Mutating an antibody Fv against a Nostoc Cas6 protein

A loop lysine stood out at this site, contacted by both chains of the starting antibody. The target was the type I-MYXAN CRISPR-associated protein Cas6/Cmx6 from an unclassified Nostoc, possibly a single domain of it. All structures and binding outcomes here were computed predictions, and nothing was measured in an assay.

Target: MDLIFNLIGETVPLDHGHELFSAIAHFEPELHKLNTVGIHTIVGIPKEGVIQLTKNSRLRIRLPVDQVRLVYPLAGKSLKIGKHTIRLGIPEIYLLEPAERLRSRIVIIQGYQEPGC

Starting Fv: VH: DVQLQESGPSLVKPSQTLSLTCSVTGDSISSDSWSWIRKFPGNRLEYMGYVSLSGNAYYNPSLKSRISITRDTSKNQYYLDLNSVTTEDTATYYCANRDLEYWGQGTLVTVSA VL: DIVLTQSPATLSVTPGNSVSLSCRASQSVYDNLHWYQQKSHESPRLLIKYASRRMSGIPSRFSGSGSGTDFTLSINSVETEDFGMYFCQQDLSDPDTFGGGTKLEIK

Folding the sequences together gives this model.
Amino acid sequence: MDLIFNLIGETVPLDHGHELFSAIAHFEPELHKLNTVGIHTIVGIPKEGVIQLTKNSRLRIRLPVDQVRLVYPLAGKSLKIGKHTIRLGIPEIYLLEPAERLRSRIVIIQGYQEPGC
Amino acid sequence: DVQLQESGPSLVKPSQTLSLTCSVTGDSISSDSWSWIRKFPGNRLEYMGYVSLSGNAYYNPSLKSRISITRDTSKNQYYLDLNSVTTEDTATYYCANRDLEYWGQGTLVTVSA
Amino acid sequence: DIVLTQSPATLSVTPGNSVSLSCRASQSVYDNLHWYQQKSHESPRLLIKYASRRMSGIPSRFSGSGSGTDFTLSINSVETEDFGMYFCQQDLSDPDTFGGGTKLEIK
């Protein structure tokens, strides 16, 4: 299933995958041990070293249904991604059709660890 | 309970600036992002752009530098300016919120010599 | 831009029959596909959000399905009030784009 959070914020770093994972894992350290969670990079408008967020920029997290309670508490939290801060809204929930689960766009490797996690 | 209403001229001459106002009631415009959409003759819809919660704007690249979207939080209004119009800009113009759930009634703007 | 192709362009139906309207995206939009109804002289009305979530106040005869590139709006037992234009819209990436529409008309 996918959890899809609206974003409140202005920018994220152009290359934010590692810092995004670290920011999420700060709230749920168990994510360092899992290989079932996919975190999509945030889409927006690339500009001079940053991605400018738009109304269509979202944080999408793909995970098994039985692991939703590890990630749902991110609702309403602020994530610090380098020098940038974004706040998460209440997520929309999307149940995947069987064919879709094989076509996930995942750019952040699940189980990736940052020093100091 | 959010309501939007477009206002402005119904006829604009080529090369002039088309200027529209959207008045919002039932919510503060500083609490959401606010969009402009137009519908051409023949039922083609085009997303034009929005003004964000922070007052920054996004514009569809198809409109290049011809478009400006601004807001006045004290009047609870936001605005569309489209410069250098041609007859191809004849359309019904709508204002709407971020998720395009609440729409104004639409206003037909004809660009004609 | 992501192109949304709706088919058929016009769909004629006798009230009481069921119909399906198609929207196909030029690339995956995941579930960021929404359905609108527009009747003559009215503004668009959001029917279905995120492919399958029916909005409050929308009759249960409307349902949405699909994901990725292929989406369907289904109307079970069409009523006379359902005739008009139907549009799909994506908001996965900027700018938002709309399908060309399907006109639902009485047979």
């Amino acid at each position: 299933m996918d959890l899809i959070f609206n974003l409140i914020g202005e920018t994220v770093p152009l290359d934010h995958g590692h810092e995004l994972f670290s920011a999420i894992a700060h709230f749920e350290p168990e994510l360092h041990k899992l290989n079932t969670v996919g975190i999509h990079t945030i889409v927006g408008i690339p500009k001079e070293g940053v991605i400018q967020l738009t109304k269509n920029s979202r944080l999408r997290i793909r995970l098994p249904v039985d692991q939703v309670r590890l990630v749902y508490p991110l609702a309403g939290k602020s994530l610090k991604i380098g020098k940038h801060t974004i706040r998460l809204g209440i997520p929309e929930i999307y149940l995947l059709e069987p064919a879709e689960r094989l076509r996930s766009r995942i750019v952040i490797i699940q189980g990736y660890q940052e020093p100091g996690c | 309970d959010v309501q939007l209403q477009e206002s402005g001229p119904s006829l604009v001459k080529p090369s002039q600036t088309l200027s529209l106002t959207c008045s919002v009631t039932g919510d503060s415009i500083s609490s959401d992002s606010w969009s402009w959409i137009r519908k051409f003759p023949g039922n083609r819809l085009e997303y034009m752009g929005y003004v964000s919660l922070s007052g920054n704007a996004y514009y569809n690249p198809s409109l290049k530098s011809r478009i400006s979207i601004t807001r006045d939080t004290s009047k609870n209004q936001y605005y569309l300016d489209l410069n250098s119009v041609t007859t191809e800009d004849t359309a019904t113009y709508y204002c709407a919120n971020r998720d395009l759930e609440y729409w104004g009634q639409g206003t037909l703007v004809t660009v004609s010599a | 831009d992501i192109v949304l192709t709706q088919s058929p362009a016009t769909l004629s139906v006798t009230p009481g029959n069921s119909v399906s309207l198609s929207c196909r995206a030029s690339q995956s939009v995941y579930d960021n596909l929404h359905w609108y109804q527009q009747k003559s002289h009215e503004s668009p009305r959001l029917l279905i959000k995120y492919a399958s979530r029916r909005m409050s106040g929308i009759p249960s005869r409307f349902s949405g399905s699909g994901s990725g590139t292929d989406f369907t709006l289904s109307i079970n037992s069409v009523e006379t009030e359902d005739f008009g234009m139907y549009f799909c819209q994506q908001d996965l990436s900027d700018p938002d784009t709309f399908g060309g529409g399907t006109k639902l008309e009485i047979k």

Numbering ran sequentially along each chain, without an antibody scheme. Binder residues are marked VH or VL, and unmarked residues are the target's. The lysine, Lys55, lay between Thr54 and Asn56, with Arg58, Arg60, Glu92 and Tyr94 extending the site. Each round began from the best design so far, the parent sequence.

Round 1. VL N32S changed a CDR-L1 asparagine that hydrogen-bonded to Arg60. Predicted affinity turned out far lower, and the parent sequence stayed. No reliable pose emerged. The shorter serine may have been unable to reach Arg60 in this setting.

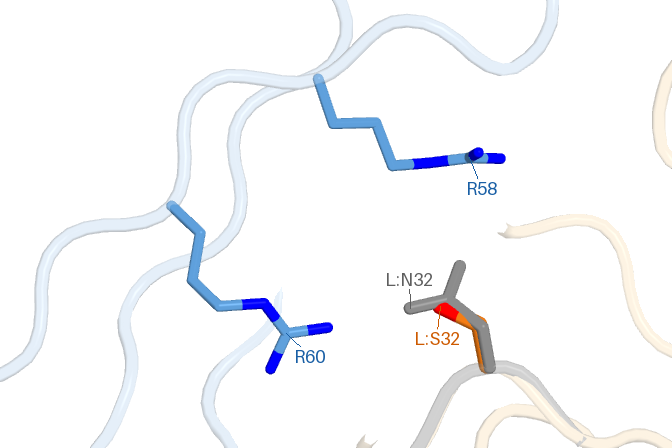
VL N32S overlaid on the earlier pose near Arg58 and Arg60, with the old side chain gray, the new one orange and target residues blue. Here and below, any dashes link polar atoms that lie close in one sampled model; the discussion ignores those that don't recur across predictions.

Round 2. VH Y50G and VL Y50F replaced two CDR2 tyrosines. VH Tyr50 had rested against Thr54 and Lys55, bonding to the latter's backbone; VL Tyr50 had touched Ile4 and Glu92 and hydrogen-bonded to Arg58. Judged against the parent sequence, the pair conferred about the same predicted binding and was not kept. VH Gly50 made no lasting contact, and VL Phe50 retained only Glu92. The pose shifted, and new contacts, including VH Ala57 with Gln52 and VH Tyr58 with Thr54, may have compensated.

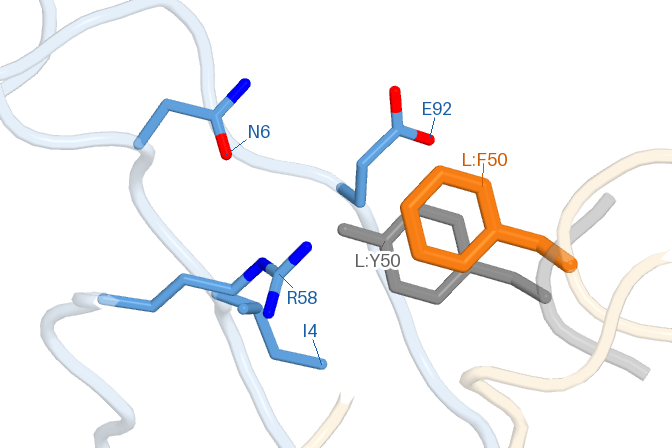
VL Y50F with Ile4, Asn6, Arg58 and Glu92.

Round 3. VH S33T and VL L92I altered a CDR-H1 serine without stable contacts and a CDR-L3 leucine that grazed Asn56. With both engineered in, the Fv was predicted to be a tighter partner, and it became the parent sequence. VH Thr33 packed against Lys55, plausibly through its added methyl, while VL Ile92 brushed Asn56 and Arg58. Hydrogen bonds formed from VH Arg98 to the Lys55 backbone and from the VL Ser93 backbone to Asn56, though VL Tyr50 lost its bond to Arg58. Neither mutation could be credited alone.

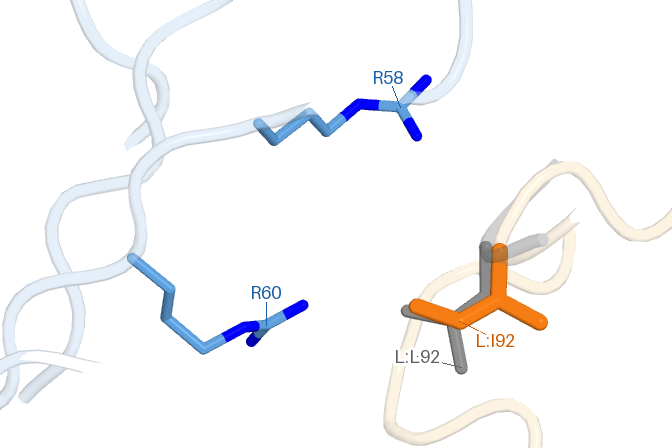
VL L92I with Arg58 and Arg60.

Round 4. VH R98K swapped the CDR-H3 arginine that lay against Asn6 and Lys55 and hydrogen-bonded with Lys55. Logged outcome: likely on par with the parent sequence by prediction, and not kept. VH Lys98 retained only the Lys55 packing. Light-chain bonds to Arg60 and Glu100 gave way to contacts with Tyr94 and Glu97, apparently an even trade.

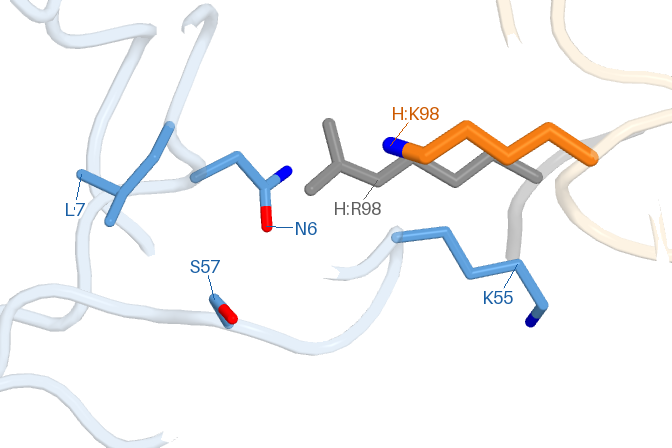
VH R98K with Asn6, Leu7, Lys55 and Ser57.

Round 5. VL D31F and VL D96L removed two aspartates. VL Asp31 had formed a salt bridge with Arg60 and touched Tyr94, while sitting near the like-charged Asp2; VL Asp96 in CDR-L3 had paired with Lys55 and hydrogen-bonded to Asn56. Predicted affinity came out far lower, so both were dropped. The complex had no dependable pose. Hydrophobic side chains could replace neither salt bridge, but the blame could not be divided.

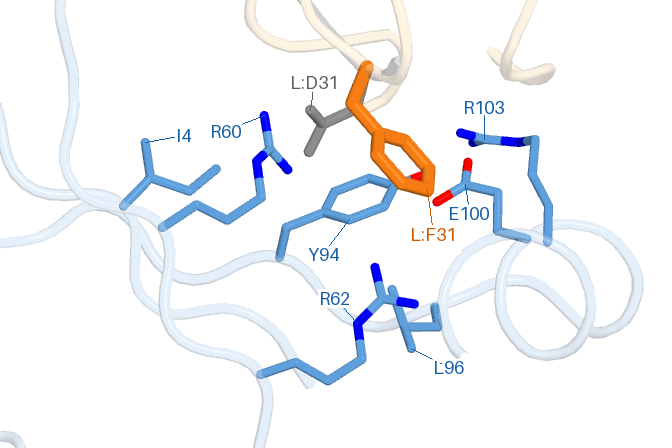
VL D31F overlaid on the earlier pose, with target residues including Ile4, Arg60 and Tyr94.

Round 6. VH R98K returned alongside VL D31N, changing the arginine at Asn6 and Lys55 and the aspartate near Asp2, Arg60 and Tyr94. Against the parent sequence, the pair conferred improved predicted binding and was carried forward. VH Lys98 packed against Lys55 and VL Asn31 against Tyr94, while VH Leu53 left Ile8. Since VH R98K alone had been neutral, VL D31N probably made the difference, alone or in combination. Relieving repulsion from Asp2 may have outweighed losing the Arg60 salt bridge.

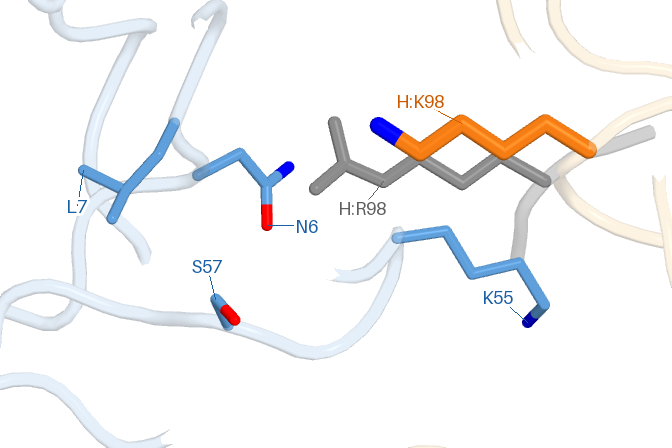
VH R98K beside Asn6, Leu7, Lys55 and Ser57.

Round 7. VL Y30V shortened a CDR-L1 tyrosine that now lay against Ile4, Arg60 and Tyr94 and hydrogen-bonded to Arg60. The target was predicted to find this an essentially unchanged partner, and the parent sequence stood. VL Val30 only skimmed Arg60. VH Leu53 regained Ile8 and VH Lys98 bonded to Asn6 and Lys55, perhaps offsetting the missing ring.

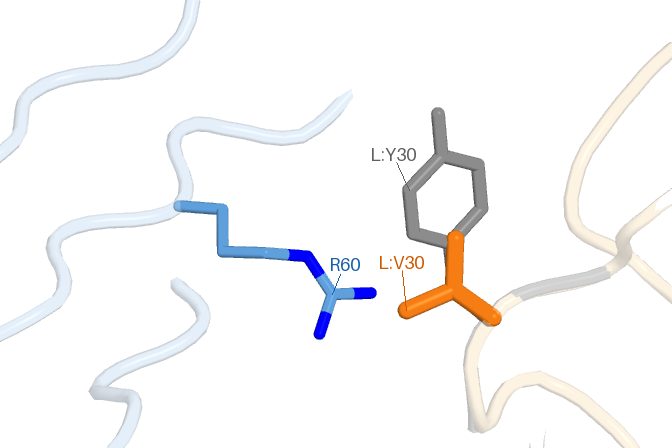
VL Y30V near Arg60, with the old binder overlaid on the new pose.

Round 8. VL D96Y replaced the aspartate bonded to Lys55 and Asn56. Logged prediction: likely far looser than the parent sequence, and rejected. No credible pose was found. With only one mutation present, this suggested that Lys55 needed a compact, negatively charged partner, which a bulky neutral ring could not supply.

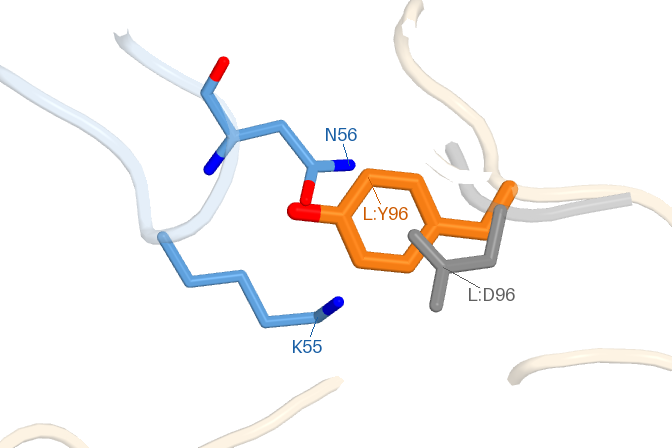
VL D96Y overlaid on the earlier pose beside Lys55 and Asn56.

Round 9. VL D91N and VL D96E changed two CDR-L3 aspartates, the first holding Arg58 by a salt bridge and a backbone hydrogen bond, the second holding Lys55 and Asn56. Computed affinity turned out far lower, and neither was kept. VL Glu96 preserved its bonds, but VL Asn91 left Arg58 for Asn56. The pose moved, and VL Tyr30 stopped packing against Arg60 and VL Asp94 against Asn56. The lost charge was a plausible cause, although the longer glutamate could also have displaced the loop.

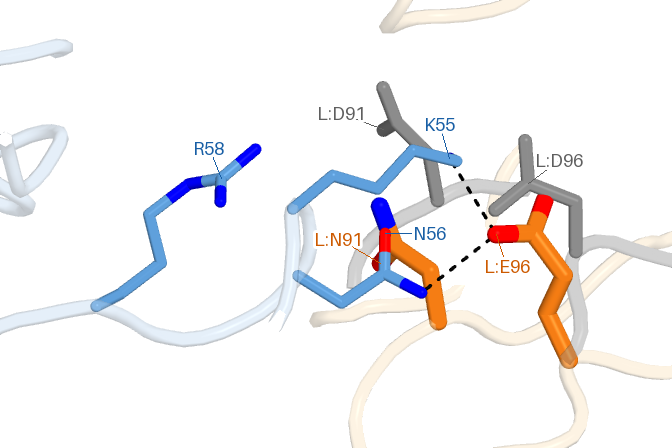
VL D91N and VL D96E with Lys55, Asn56 and Arg58.

Round 10. VH Y50V replaced the tyrosine that covered Thr54 and Lys55 and bonded to the Lys55 backbone. Compared with the parent sequence, it conferred greatly diminished predicted binding and was discarded. VH Val50 touched only Lys55 in a shifted pose. Losing the ring and hydroxyl was not a full explanation, since glycine had been tolerated in round 2. That different background may have allowed a compensating pose unavailable here.

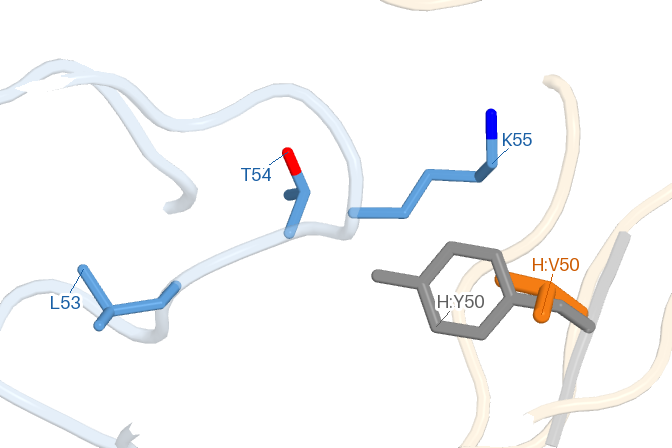
VH Y50V with Leu53, Thr54 and Lys55.

Round 11. VL Y30S and VL R53Y changed the tyrosine on Ile4, Arg60 and Tyr94 and the CDR-L2 arginine paired with Glu92. With these installed, the Fv was modelled as a far looser partner and was set aside. VL Ser30 had no persistent contact, VL Tyr53 lay against Tyr94, and VL Tyr50 left Glu92 as the pose shifted. Valine had been tolerated at VL position 30, so suspicion fell on the lost salt bridge, without clearing the serine.

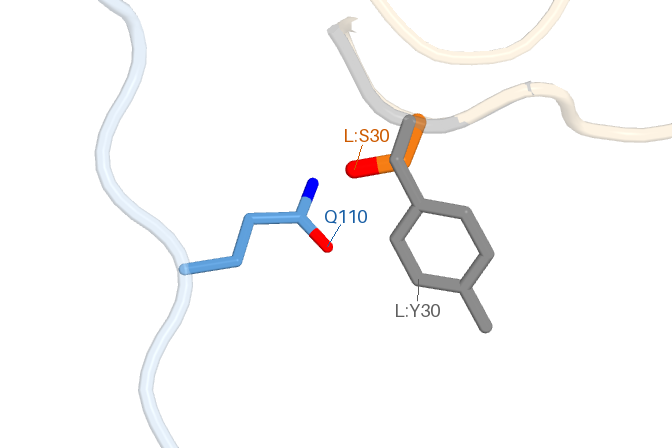
VL Y30S with Gln110, the old binder overlaid on the new pose.

Round 12. VL N32S was tried again, on an asparagine that now merely grazed Arg58. Logged prediction: likely tighter than the parent sequence, which it replaced. VL Ser32 also just grazed Arg58, but VL Ile92 now packed against that arginine and framework VL Ser67 against Tyr94. Unlike in round 1, there was no Arg60 bond to lose, and the smaller side chain may have let its neighbors settle closer.

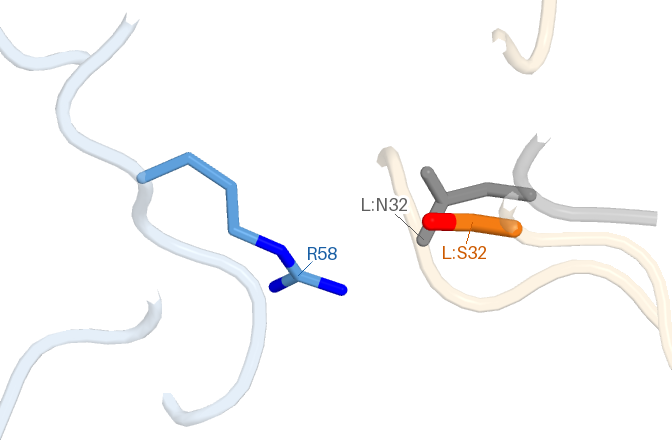
VL N32S with Arg58.

Round 13. VH Y50L and VL S32H replaced the tyrosine on Thr54 and Lys55 and the serine at the edge of Arg58. Predicted affinity proved far lower, and the parent sequence was retained. VH Leu50 touched only Lys55, as valine had, while VL His32 reached Ile4 and Glu92. The pose shifted and the contacts gained in round 12 disappeared. Either the missing tyrosine or crowding by histidine could have been responsible.

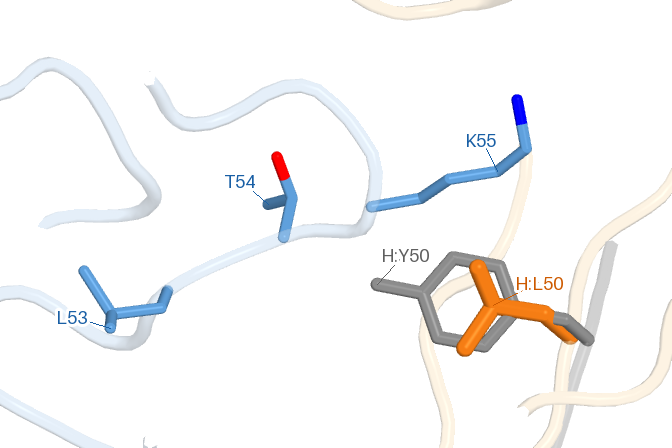
VH Y50L with Leu53, Thr54 and Lys55.

Round 14. VL Y50E and VL D91G changed the tyrosine resting on Glu92 and the aspartate gripping Arg58. Judged against the parent sequence, they conferred much weaker predicted binding and were dropped. VL Glu50 placed a negative charge beside Glu92, VL Gly91 kept the backbone bond to Arg58 without the salt bridge, and VL Ser67 left Tyr94. Both mutations looked electrostatically unfavorable.

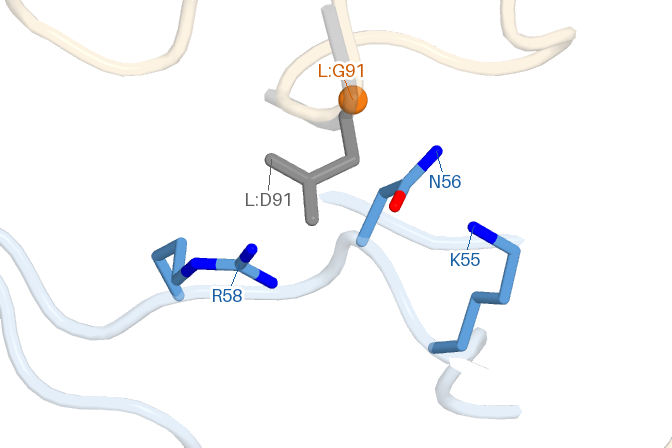
VL D91G with Lys55, Asn56 and Arg58.

Round 15. VL R53M replaced the arginine that formed a salt bridge with Glu92. The target was expected to find this a looser partner, and it was not adopted. VL Met53 made no stable contact, and VH Asn56 lost its hydrogen bond to Glu10. Methionine offered length without charge, suggesting that the charge mattered.

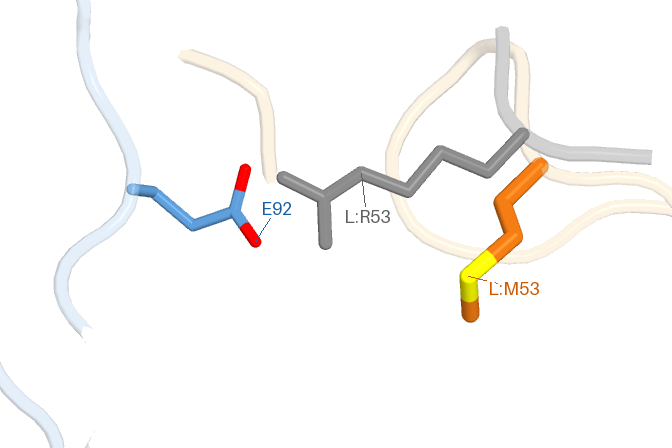
VL R53M with Glu92.

Round 16. VL Y50E alone replaced the tyrosine against Glu92. Logged prediction: likely far looser than the parent sequence, and rejected. VL Glu50 held no regular contact and the pose moved, separating VL Arg53 from Glu92, VL Asn31 from Ile93 and VH Tyr50 from Thr54. Repulsion from Glu92 and loss of the ring were the likely causes. This mutation could thus have accounted for round 14 by itself.

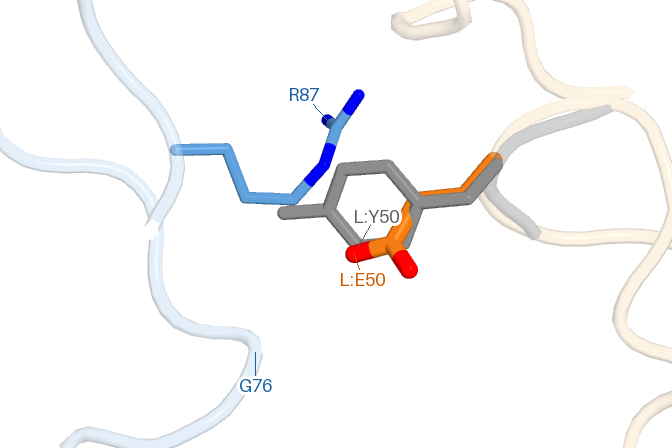
VL Y50E with Gly76 and Arg87, the old binder overlaid on the new pose.

Round 17. VH K98D and VL N31Y changed the lysine lying against Lys55 and the asparagine now bonded to the Ile93 backbone. Predicted affinity turned out far lower, and neither was kept. Despite its complementary charge, VH Asp98 hardly reached Lys55. VL Tyr31 touched Tyr94 without the backbone bond, VL Ser67 left Tyr94, and VL Asp91 lost its Arg58 salt bridge. Reduced reach or added bulk might have been to blame.

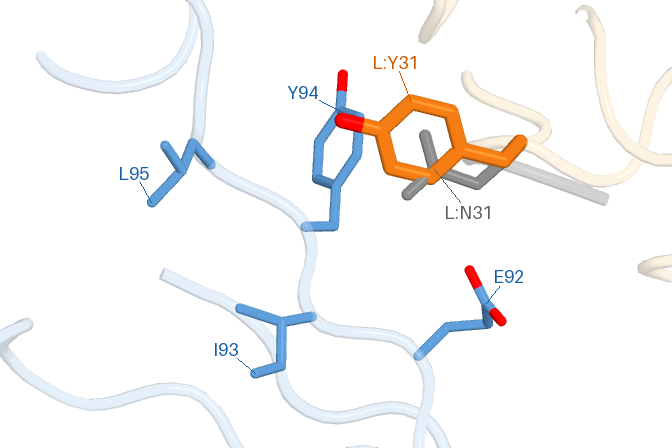
VL N31Y with Glu92, Ile93, Tyr94 and Leu95.

The best design came from round 12 and carried VH S33T and R98K with VL D31N, N32S and L92I. It was predicted to bind far better than the starting Fv, with a confidently modelled interface.

Final Fv: VH: DVQLQESGPSLVKPSQTLSLTCSVTGDSISSDTWSWIRKFPGNRLEYMGYVSLSGNAYYNPSLKSRISITRDTSKNQYYLDLNSVTTEDTATYYCANKDLEYWGQGTLVTVSA VL: DIVLTQSPATLSVTPGNSVSLSCRASQSVYNSLHWYQQKSHESPRLLIKYASRRMSGIPSRFSGSGSGTDFTLSINSVETEDFGMYFCQQDISDPDTFGGGTKLEIK

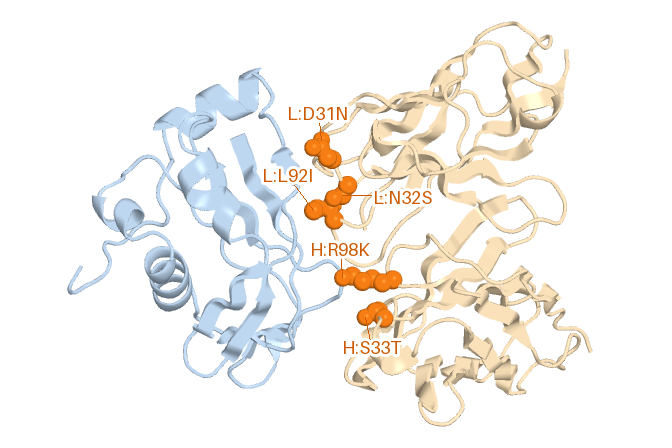
The final complex, with the target pale blue, the binder pale orange and side chains differing from the start as orange spheres.

The predictions favored complementary charges across this site: VL Asp96 for Lys55, VL Arg53 for Glu92 and, less certainly because it was never mutated alone, VL Asp91 for Arg58. Around Lys55 they favored VH Tyr50, with a long lysine or arginine at VH position 98. VH Tyr47 on Lys55, VH Tyr58 on Ile45, VH Ser54 and VH Asn56 on Glu10, and VL Asp94 on Thr54 and Asn56 also contributed contacts but went untested.

Along the strands, they favored an aromatic ring at VL position 50, neutral asparagine at VL 31, and serine at VL 32 once its Arg60 bond was gone. VL position 30 accepted tyrosine or valine. They disfavored an acid facing Glu92, neutral replacements for VL Asp96 or VL Arg53, and aliphatic substitutes for VH Tyr50. Bulky rings at VL 31 or 32 were also suspect, although these appeared only in paired mutations.